# Side-chain substitutions in a minibinder against a GIY-YIG protein

The target is a GIY-YIG domain-containing protein from Dehalococcoides mccartyi.

Target sequence: MEVPACDYYQIKIADSGVKCIAVNGKSAQHFSRPVTLNKLPRLYVVKNVRDIYYVGITTQSITSRLQSGFSAQGEQGYHGYKWKTLDSAELLIWCFPDSTAEQMEAIEGELAYYVRKTTKNWPLFQMEIHFHKATEEERRIARSILDQCLE

Starting binder sequence: DLDDKVDKHKDDIYDAYEEAKKYLDRNPDLKKKVKKGKGISLEEVEKILEKALKDKYPEFLKFLKELKKKDKKFYKELIQIIKNNLISILSR

In silico complex, binder last:
């Protein structure tokens, strides 16, 4: 399994939600394919130049996933409230068209672990971290993603 | 080194959730307390892990004791992750 191309979004954050400002260094007002496709496994990272704030996975369009993450939940917005307080962030998205849910969970867990191992902090607004058994390929993918995040 | 030991035992954490769940299924008052989440301390989670894992995962328990001595901050983070995962599994 190869590491897919990353879509680098700049986002603005407000109480009403997340708005796209740019993609890959070019002005853009909307998320676009492939990150808007439904039923497409993806991993995403919320960060700034110095810190990694959050790691997540979804098969929903990124627009739908962010809307859900900003809505009230049973735990009352731990990660939503915390990174909701930012004015802006980078949103990095990798779409994995051929990955299973199990593979995505493994990559997510490994990435969160490597963030802690490398930076000495878990993603700063991460509420829950789940460890899953991972193959060497999934570990390699997670390390490659971390390297891209820390460039 | 300690980082190598963490890497060696990290995958054991997933299997440990299964054993801890089995232990809690046999202990309904404790299971109810864990499901609430707010009323359980990290020390209580440590006791659950010791009792649940002593037979099948003694090397993992030994690793946790070593980690507690050598890197208390990471140990507390790890125990909190285990607590959160147990709450999630029990709530399914």
């Amino acid at each position: 399994m190869e590491v897919p191309a990353c879509d680098y979004y700049q986002i603005k954050i407000a109480d009403s939600g997340v708005k796209c400002i740019a993609v890959n260094g070019k002005s853009a007002q909307h998320f676009s394919r492939p990150v808007t496709l439904n039923k497409l496994p993806r991993l995403y990272v919320v960060k700034n130049v110095r810190d990694i704030y959050y790691v997540g996975i979804t098969t929903q369009s990124i627009t739908s996933r962010l809307q859900s993450g900003f809505s009230a939940q049973g735990e009352q917005g731990y990660h939503g409230y915390k990174w909701k307080t930012l004015d802006s962030a980078e949103l990095l998205i990798w779409c994995f068209p051929d990955s299973t849910a199990e593979q995505m969970e493994a990559i997510e867990g490994e990435l969160a672990y490597y963030v802690r191992k490398t930076t000495k902090n878990w993603p700063l607004f991460q509420m829950e971290i789940h460890f899953h058994k991972a193959t060497e390929e999934e570990r390699r993918i997670a390390r490659s993603i971390l390297d891209q995040c820390l460039e | 080194d300690l980082d190598d030991k963490v890497d060696k035992h990290k995958d054991d954490i997933y299997d440990a959730y299964e054993e801890a769940k089995k232990y809690l299924d046999r202990n309904p008052d404790l299971k109810k307390k864990v499901k609430k989440g707010k009323g359980i301390s990290l020390e209580e989670v440590e006791k659950i892990l010791e009792k649940a894992l002593k037979d099948k995962y003694p090397e993992f328990l030994k690793f946790l004791k070593e980690l507690k001595k050598k890197d208390k901050k990471f140990y507390k983070e790890l125990i909190q992750i285990i607590k959160n995962n147990l709450i999630s599994i029990l709530s399914r």

All structures and outcomes here are computed predictions, and none has been confirmed by experiment.

## Trial 1: S91N

S91, at the end of the binder's helix 5, has no stable contact with the target. Replacing it with asparagine leaves computed binding about the same, so the starting design remains the parent, the design on which the next trial builds. N91 finds no partner either, which probably explains the indifference.

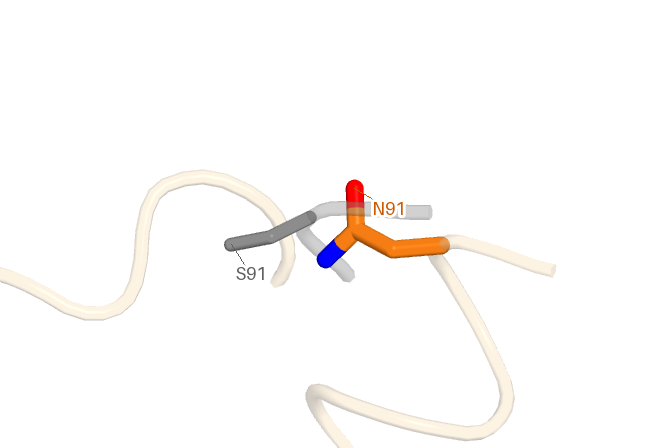
S91N, with no target residue near enough to draw; close-ups show the old side chain in gray, the new one in orange and target residues in blue. Only one of the repeated predictions is pictured each time, with dashes for its possible hydrogen bonds; the text follows the consensus of the predictions, so the two can differ.

## Trial 2: D3E

In binder helix 1, D3 only grazes the target's Y113 and K117. Lengthening it to glutamate makes little difference to predicted binding, and the parent stays. E3 also brushes target K120 but forms no salt bridge, so the extra reach seems to buy nothing.

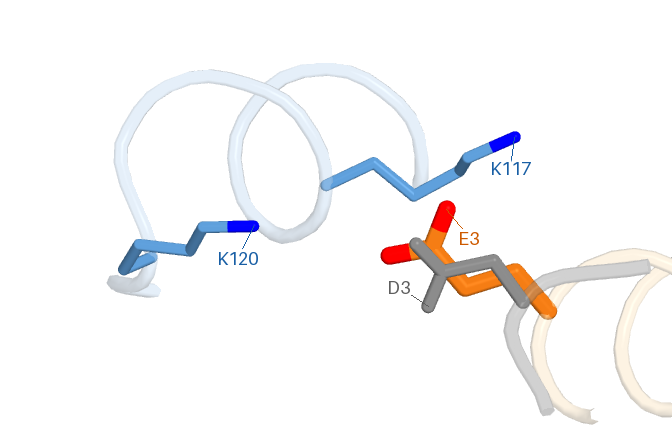
D3E beside target K117 and K120.

## Trial 3: D11E/E77Q

Binder D11, in helix 1, forms a salt bridge with target R139. Binder E77, in helix 5, forms one with target R116 and both hydrogen-bonds to and packs against W122.

Computed binding goes down, and the pair is dropped. The model cannot place this binder reliably, so there are no new contacts to interpret. Lengthening one acid and neutralizing the other could disturb either salt bridge, but the effects cannot be separated here.

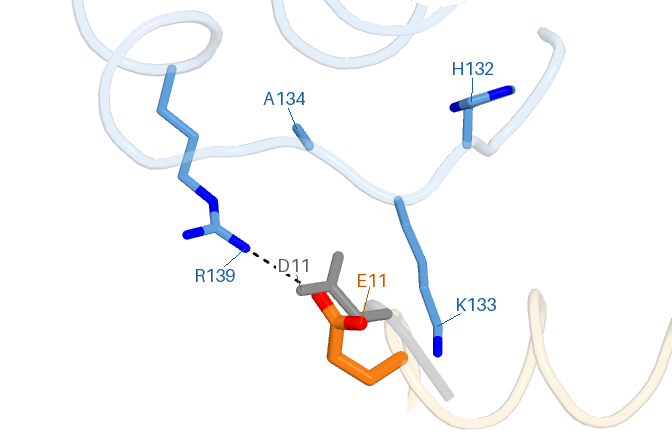
D11E with target H132, K133, A134 and R139.

## Trial 4: N85M

N85, in binder helix 5, lies against the target's loop residue H130 and hydrogen-bonds to it. With methionine, computed binding is essentially unchanged, and the parent is retained. M85 gives up the hydrogen bond but packs on both H130 and F131, so added nonpolar contact may roughly offset the lost polar one.

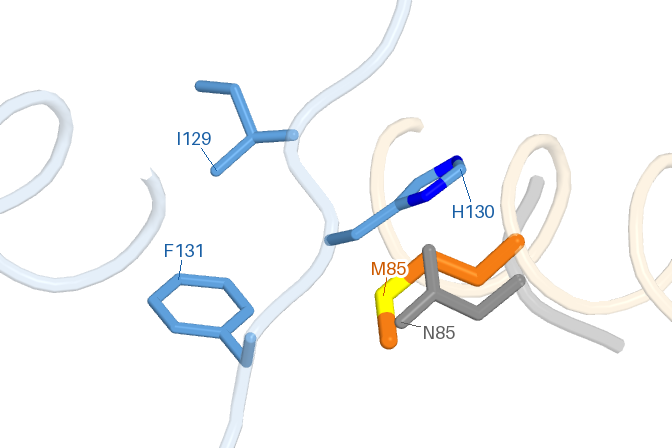
N85M with target I129, H130 and F131.

## Trial 5: N85D

The same asparagine, with its hydrogen bond to target H130, now becomes aspartate. This is predicted to boost binding, and N85D enters the parent.

D85 still packs on H130 and hydrogen-bonds to the backbone of target I129 and H130. A carboxylate can accept bonds from neighboring backbone NH groups, which plausibly anchors this loop well enough to outweigh repulsion from target E128. Elsewhere, binder Y17 gains packing on H130 and F131, and binder D11 on K133.

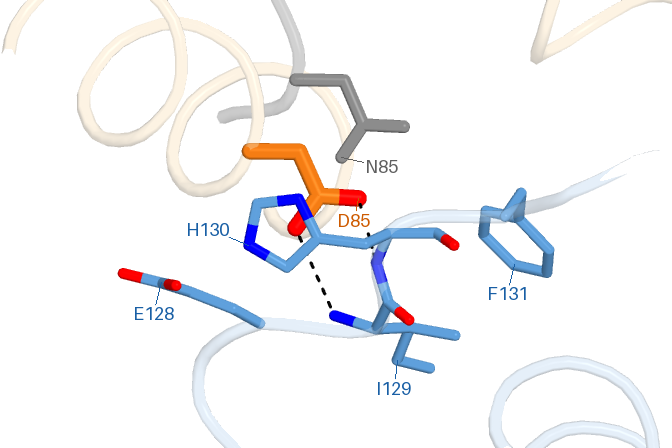
N85D with target E128, I129, H130 and F131.

## Trial 6: I81V

I81, in binder helix 5, sits against a hydrophobic patch formed by target W122, I129 and F131. Trimming it to valine sends computed binding down, so isoleucine stays. V81 touches I129 and F131 but no longer W122, and binder Y17 loses contact with H130. The shorter side chain probably underfills the patch.

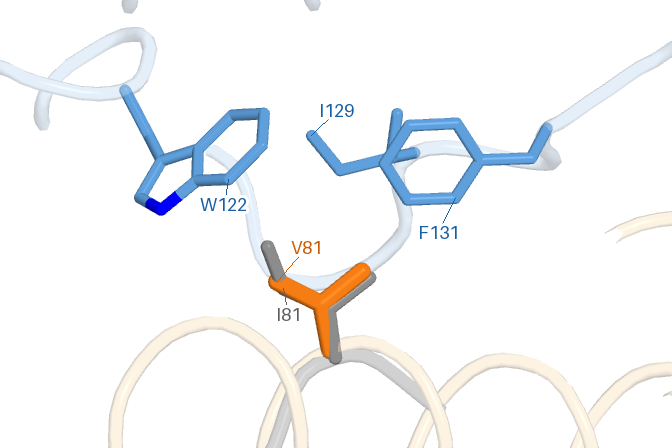
I81V with target W122, I129 and F131.

## Trial 7: E77Q

Binder E77, which pairs with target R116 and hydrogen-bonds to W122, is now replaced on its own. The substitution is predicted to diminish binding and is not kept.

Q77 still rests on W122 but makes neither polar interaction, and binder Y17 loses its packing on target F131. Since glutamine is nearly the same size as glutamate, the charge is probably what matters. That loss could also have contributed in trial 3.

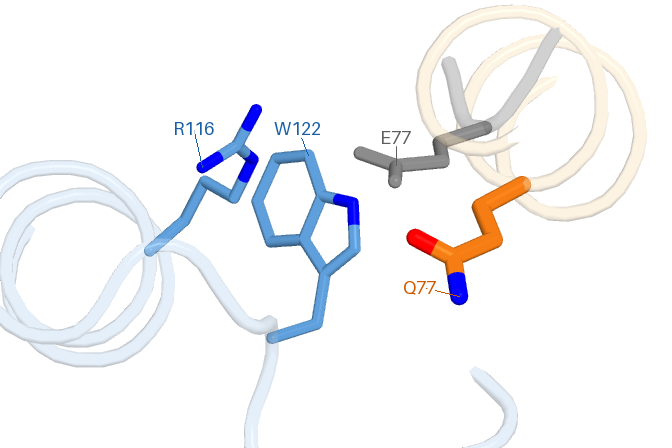
E77Q with target R116 and W122.

## Trial 8: F74Y

F74, in binder helix 5, packs against target R116 and W122. Computed binding goes up with tyrosine, and F74Y is carried forward. Y74 has the same partners, and its hydroxyl makes no evident hydrogen bond to the target. A salt bridge appears between binder D3 and target K120, but the local contacts do not explain the gain.

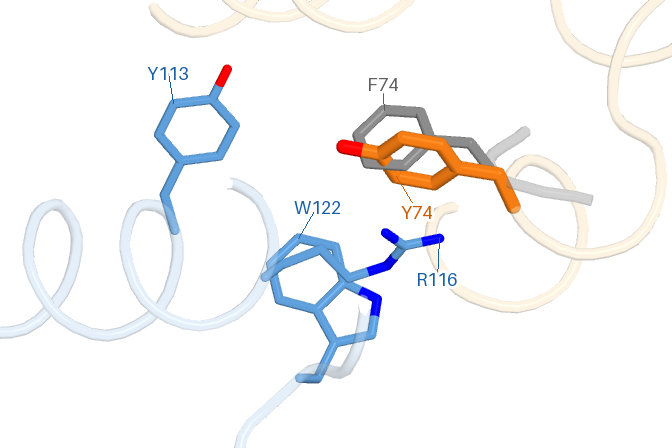
F74Y with target Y113, R116 and W122.

## Trial 9: K10Y/Y14T

Both positions lie in binder helix 1. K10 forms a salt bridge with target E110, packs on Y113 and F131, and sits near the like-charged R139. Y14 rests on target H132 and K133. Together the substitutions are predicted to diminish binding sharply, and both are discarded.

Y10 packs on E110, Y113 and F131 but cannot form the salt bridge. T14 contacts F131 and H132 while losing K133, and binder Y17 comes away from H130. The missing charge, the missing ring at position 14, or both could be responsible.

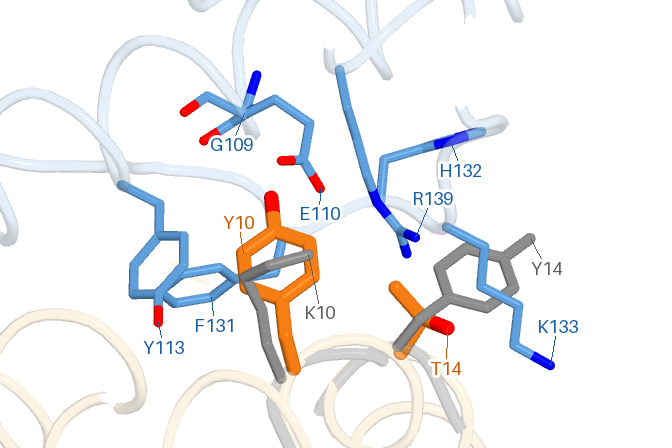
K10Y/Y14T with target G109, E110, Y113, F131, H132, K133 and R139.

## Trial 10: K38M

K38 lies in a binder loop, away from the two main contact helices, and has a backbone hydrogen bond with target Q76. Methionine lowers computed binding, leaving the parent as it is. M38 scarcely reaches Q76, and binder Y17 loses its packing on target H130. A side-chain swap need not break a backbone bond, so the effect may be indirect, through a shift in the loop.

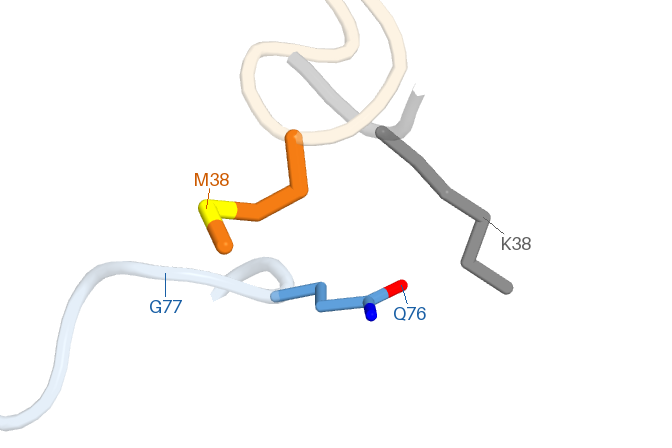
K38M with target Q76 and G77.

## Trial 11: Y14H/G37M

Binder Y14 packs on target H132 and K133, while G37, in the binder loop, just skims target Q76. Computed binding goes down, and neither substitution is adopted.

H14 makes only glancing contact with target F131 and K133, as M37 does with target H79. The smaller ring may cover the target loop poorly, or losing glycine may restrict the binder's own loop. This trial cannot distinguish the two.

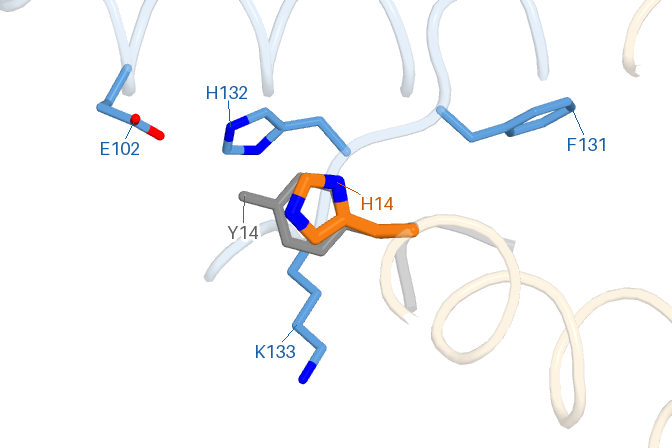
Y14H with target E102, F131, H132 and K133.

## Trial 12: D11G

Binder D11 has a salt bridge to target R139 and packs on K133, but it also lies near the acidic E110. Removing its side chain is predicted to boost binding, and D11G joins the parent.

G11 hardly touches K133. Binder Y17 gains a hydrogen bond to the backbone of target F131, and binder L78 packs on W122. In exchange, the hydrogen bonds from binder D7 to Y113 and binder S88 to H130 disappear, as does binder K10's packing on F131. Less repulsion from E110, or more room for the helix to settle, may outweigh the lost salt bridge. Either would fit trial 3, where position 11 kept its charge and grew longer.

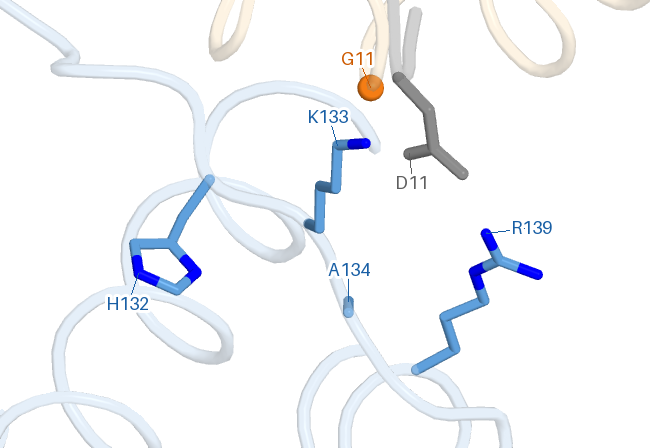
D11G with target H132, K133, A134 and R139.

## Trial 13: D7E/S91N

D7, in binder helix 1, packs on target Y113 and lies close to the like-charged E110. Binder S91 has no lasting target contact. Computed binding goes up, and both substitutions pass into the parent.

E7 keeps the Y113 packing, hydrogen-bonds to target Y114 and forms a salt bridge with K117, without the close approach to E110. N91 still has no partner and was neutral alone in trial 1. The longer acid is therefore the likelier cause, although D7E is not tested by itself.

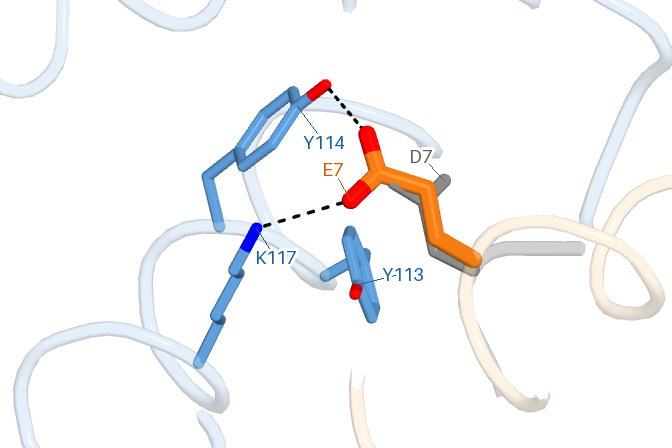
D7E with target Y113, Y114 and K117.

## Trial 14: I81F/D85N

In this parent, binder I81 packs on target W122 and I129. Binder D85 lies against E128 and H130 and hydrogen-bonds to the backbone of I129 and H130. Computed binding falls steeply with the two substitutions, and the parent stands.

F81 spreads across target W122, Q126, M127, E128 and I129, while N85 keeps the backbone bond to I129 but loses the one to H130. Binder Y17 loses its H130 packing and its bond to the F131 backbone. Broader contact at position 81 does not ensure a better design, though this pair alone cannot show which substitution does the harm.

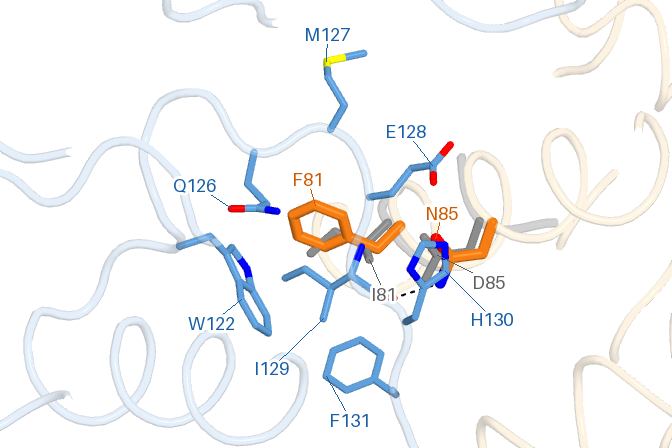
I81F/D85N with target W122, Q126, M127, E128, I129, H130 and F131.

## Trial 15: D85N

Here binder D85, with its bonds to the backbone of target I129 and H130, returns to asparagine alone. Again computed binding goes far down, so aspartate is retained.

N85 packs on H130 but bonds only to the I129 backbone. Binder Y17 loses its packing on H130 and F131, and binder Y74 on W122. As in trial 5, the carboxylate appears to secure the loop and support contacts beyond its own. This substitution could by itself account for the drop in trial 14, leaving the effect of I81F unresolved.

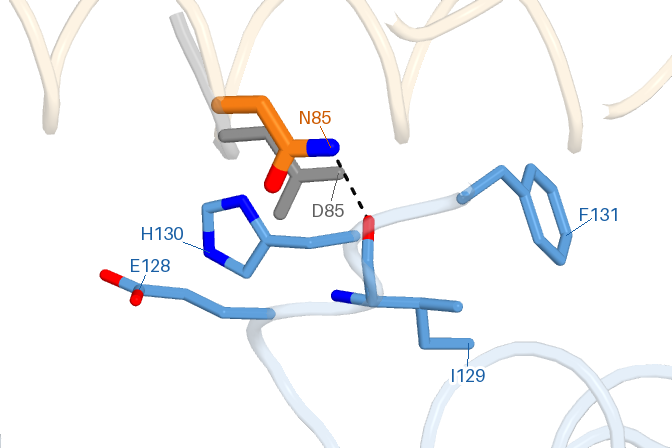
D85N with target E128, I129, H130 and F131.

## Trial 16: Y14K

Binder Y14 lies across target F131, H132 and K133. Lysine is predicted to diminish binding greatly and is not taken up.

K14 forms a salt bridge with target E102 and both packs on and hydrogen-bonds to H132. However, it loses F131 and K133, and binder Y17 loses its packing on H130 and F131 along with its backbone bond. New polar contacts apparently cannot replace the tyrosine's broad surface, a reading consistent with the threonine and histidine variants in trials 9 and 11.

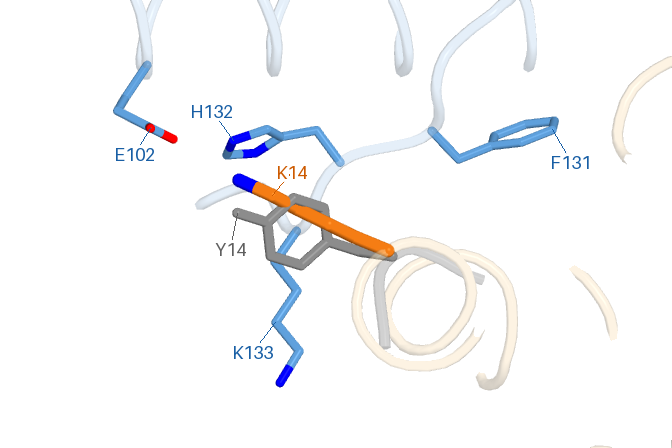
Y14K with target E102, F131, H132 and K133.

## The best design and what the target favors

The best design comes from trial 13 and carries D7E/D11G/F74Y/N85D/S91N. Its computed binding is far above that of the starting design, and its interface is modelled with confidence.

Final binder sequence: DLDDKVEKHKGDIYDAYEEAKKYLDRNPDLKKKVKKGKGISLEEVEKILEKALKDKYPEFLKFLKELKKKDKKYYKELIQIIKNDLISILNR

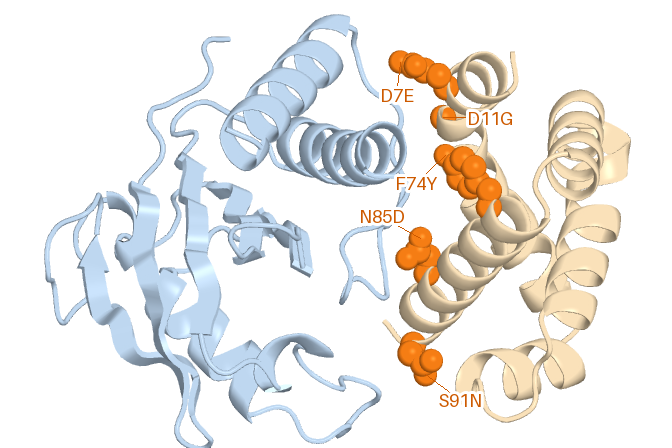
The whole final complex, with the target in pale blue, the binder in pale orange and side chains that differ from the start as orange spheres.

The predictions favor a binder whose helices 1 and 5 together hold the target's loop residues W122 and M127 to K133, along with the helix running through E110 to K117.

On binder helix 5, they favor aspartate at 85 for the I129 and H130 backbone, glutamate at 77 for R116 and W122, and isoleucine at 81 for the hydrophobic patch. Tyrosine at 74 is preferred to phenylalanine, for unclear reasons.

On binder helix 1, they favor tyrosine at 14 against the target loop, and glycine over aspartate at 11. Binder Y17 is never varied, but its contacts with H130 and F131 often weaken when computed binding falls. Glutamate at 7 probably helps by reaching target Y114 and K117. Lysine at 10 pairs with target E110, though its importance is not isolated.

The predictions argue against neutralizing binder positions 77 or 85, shortening 81, trading the ring at 14 for a charge, or putting methionine at 38. The conservative swaps at peripheral positions 3 and 91 offer little.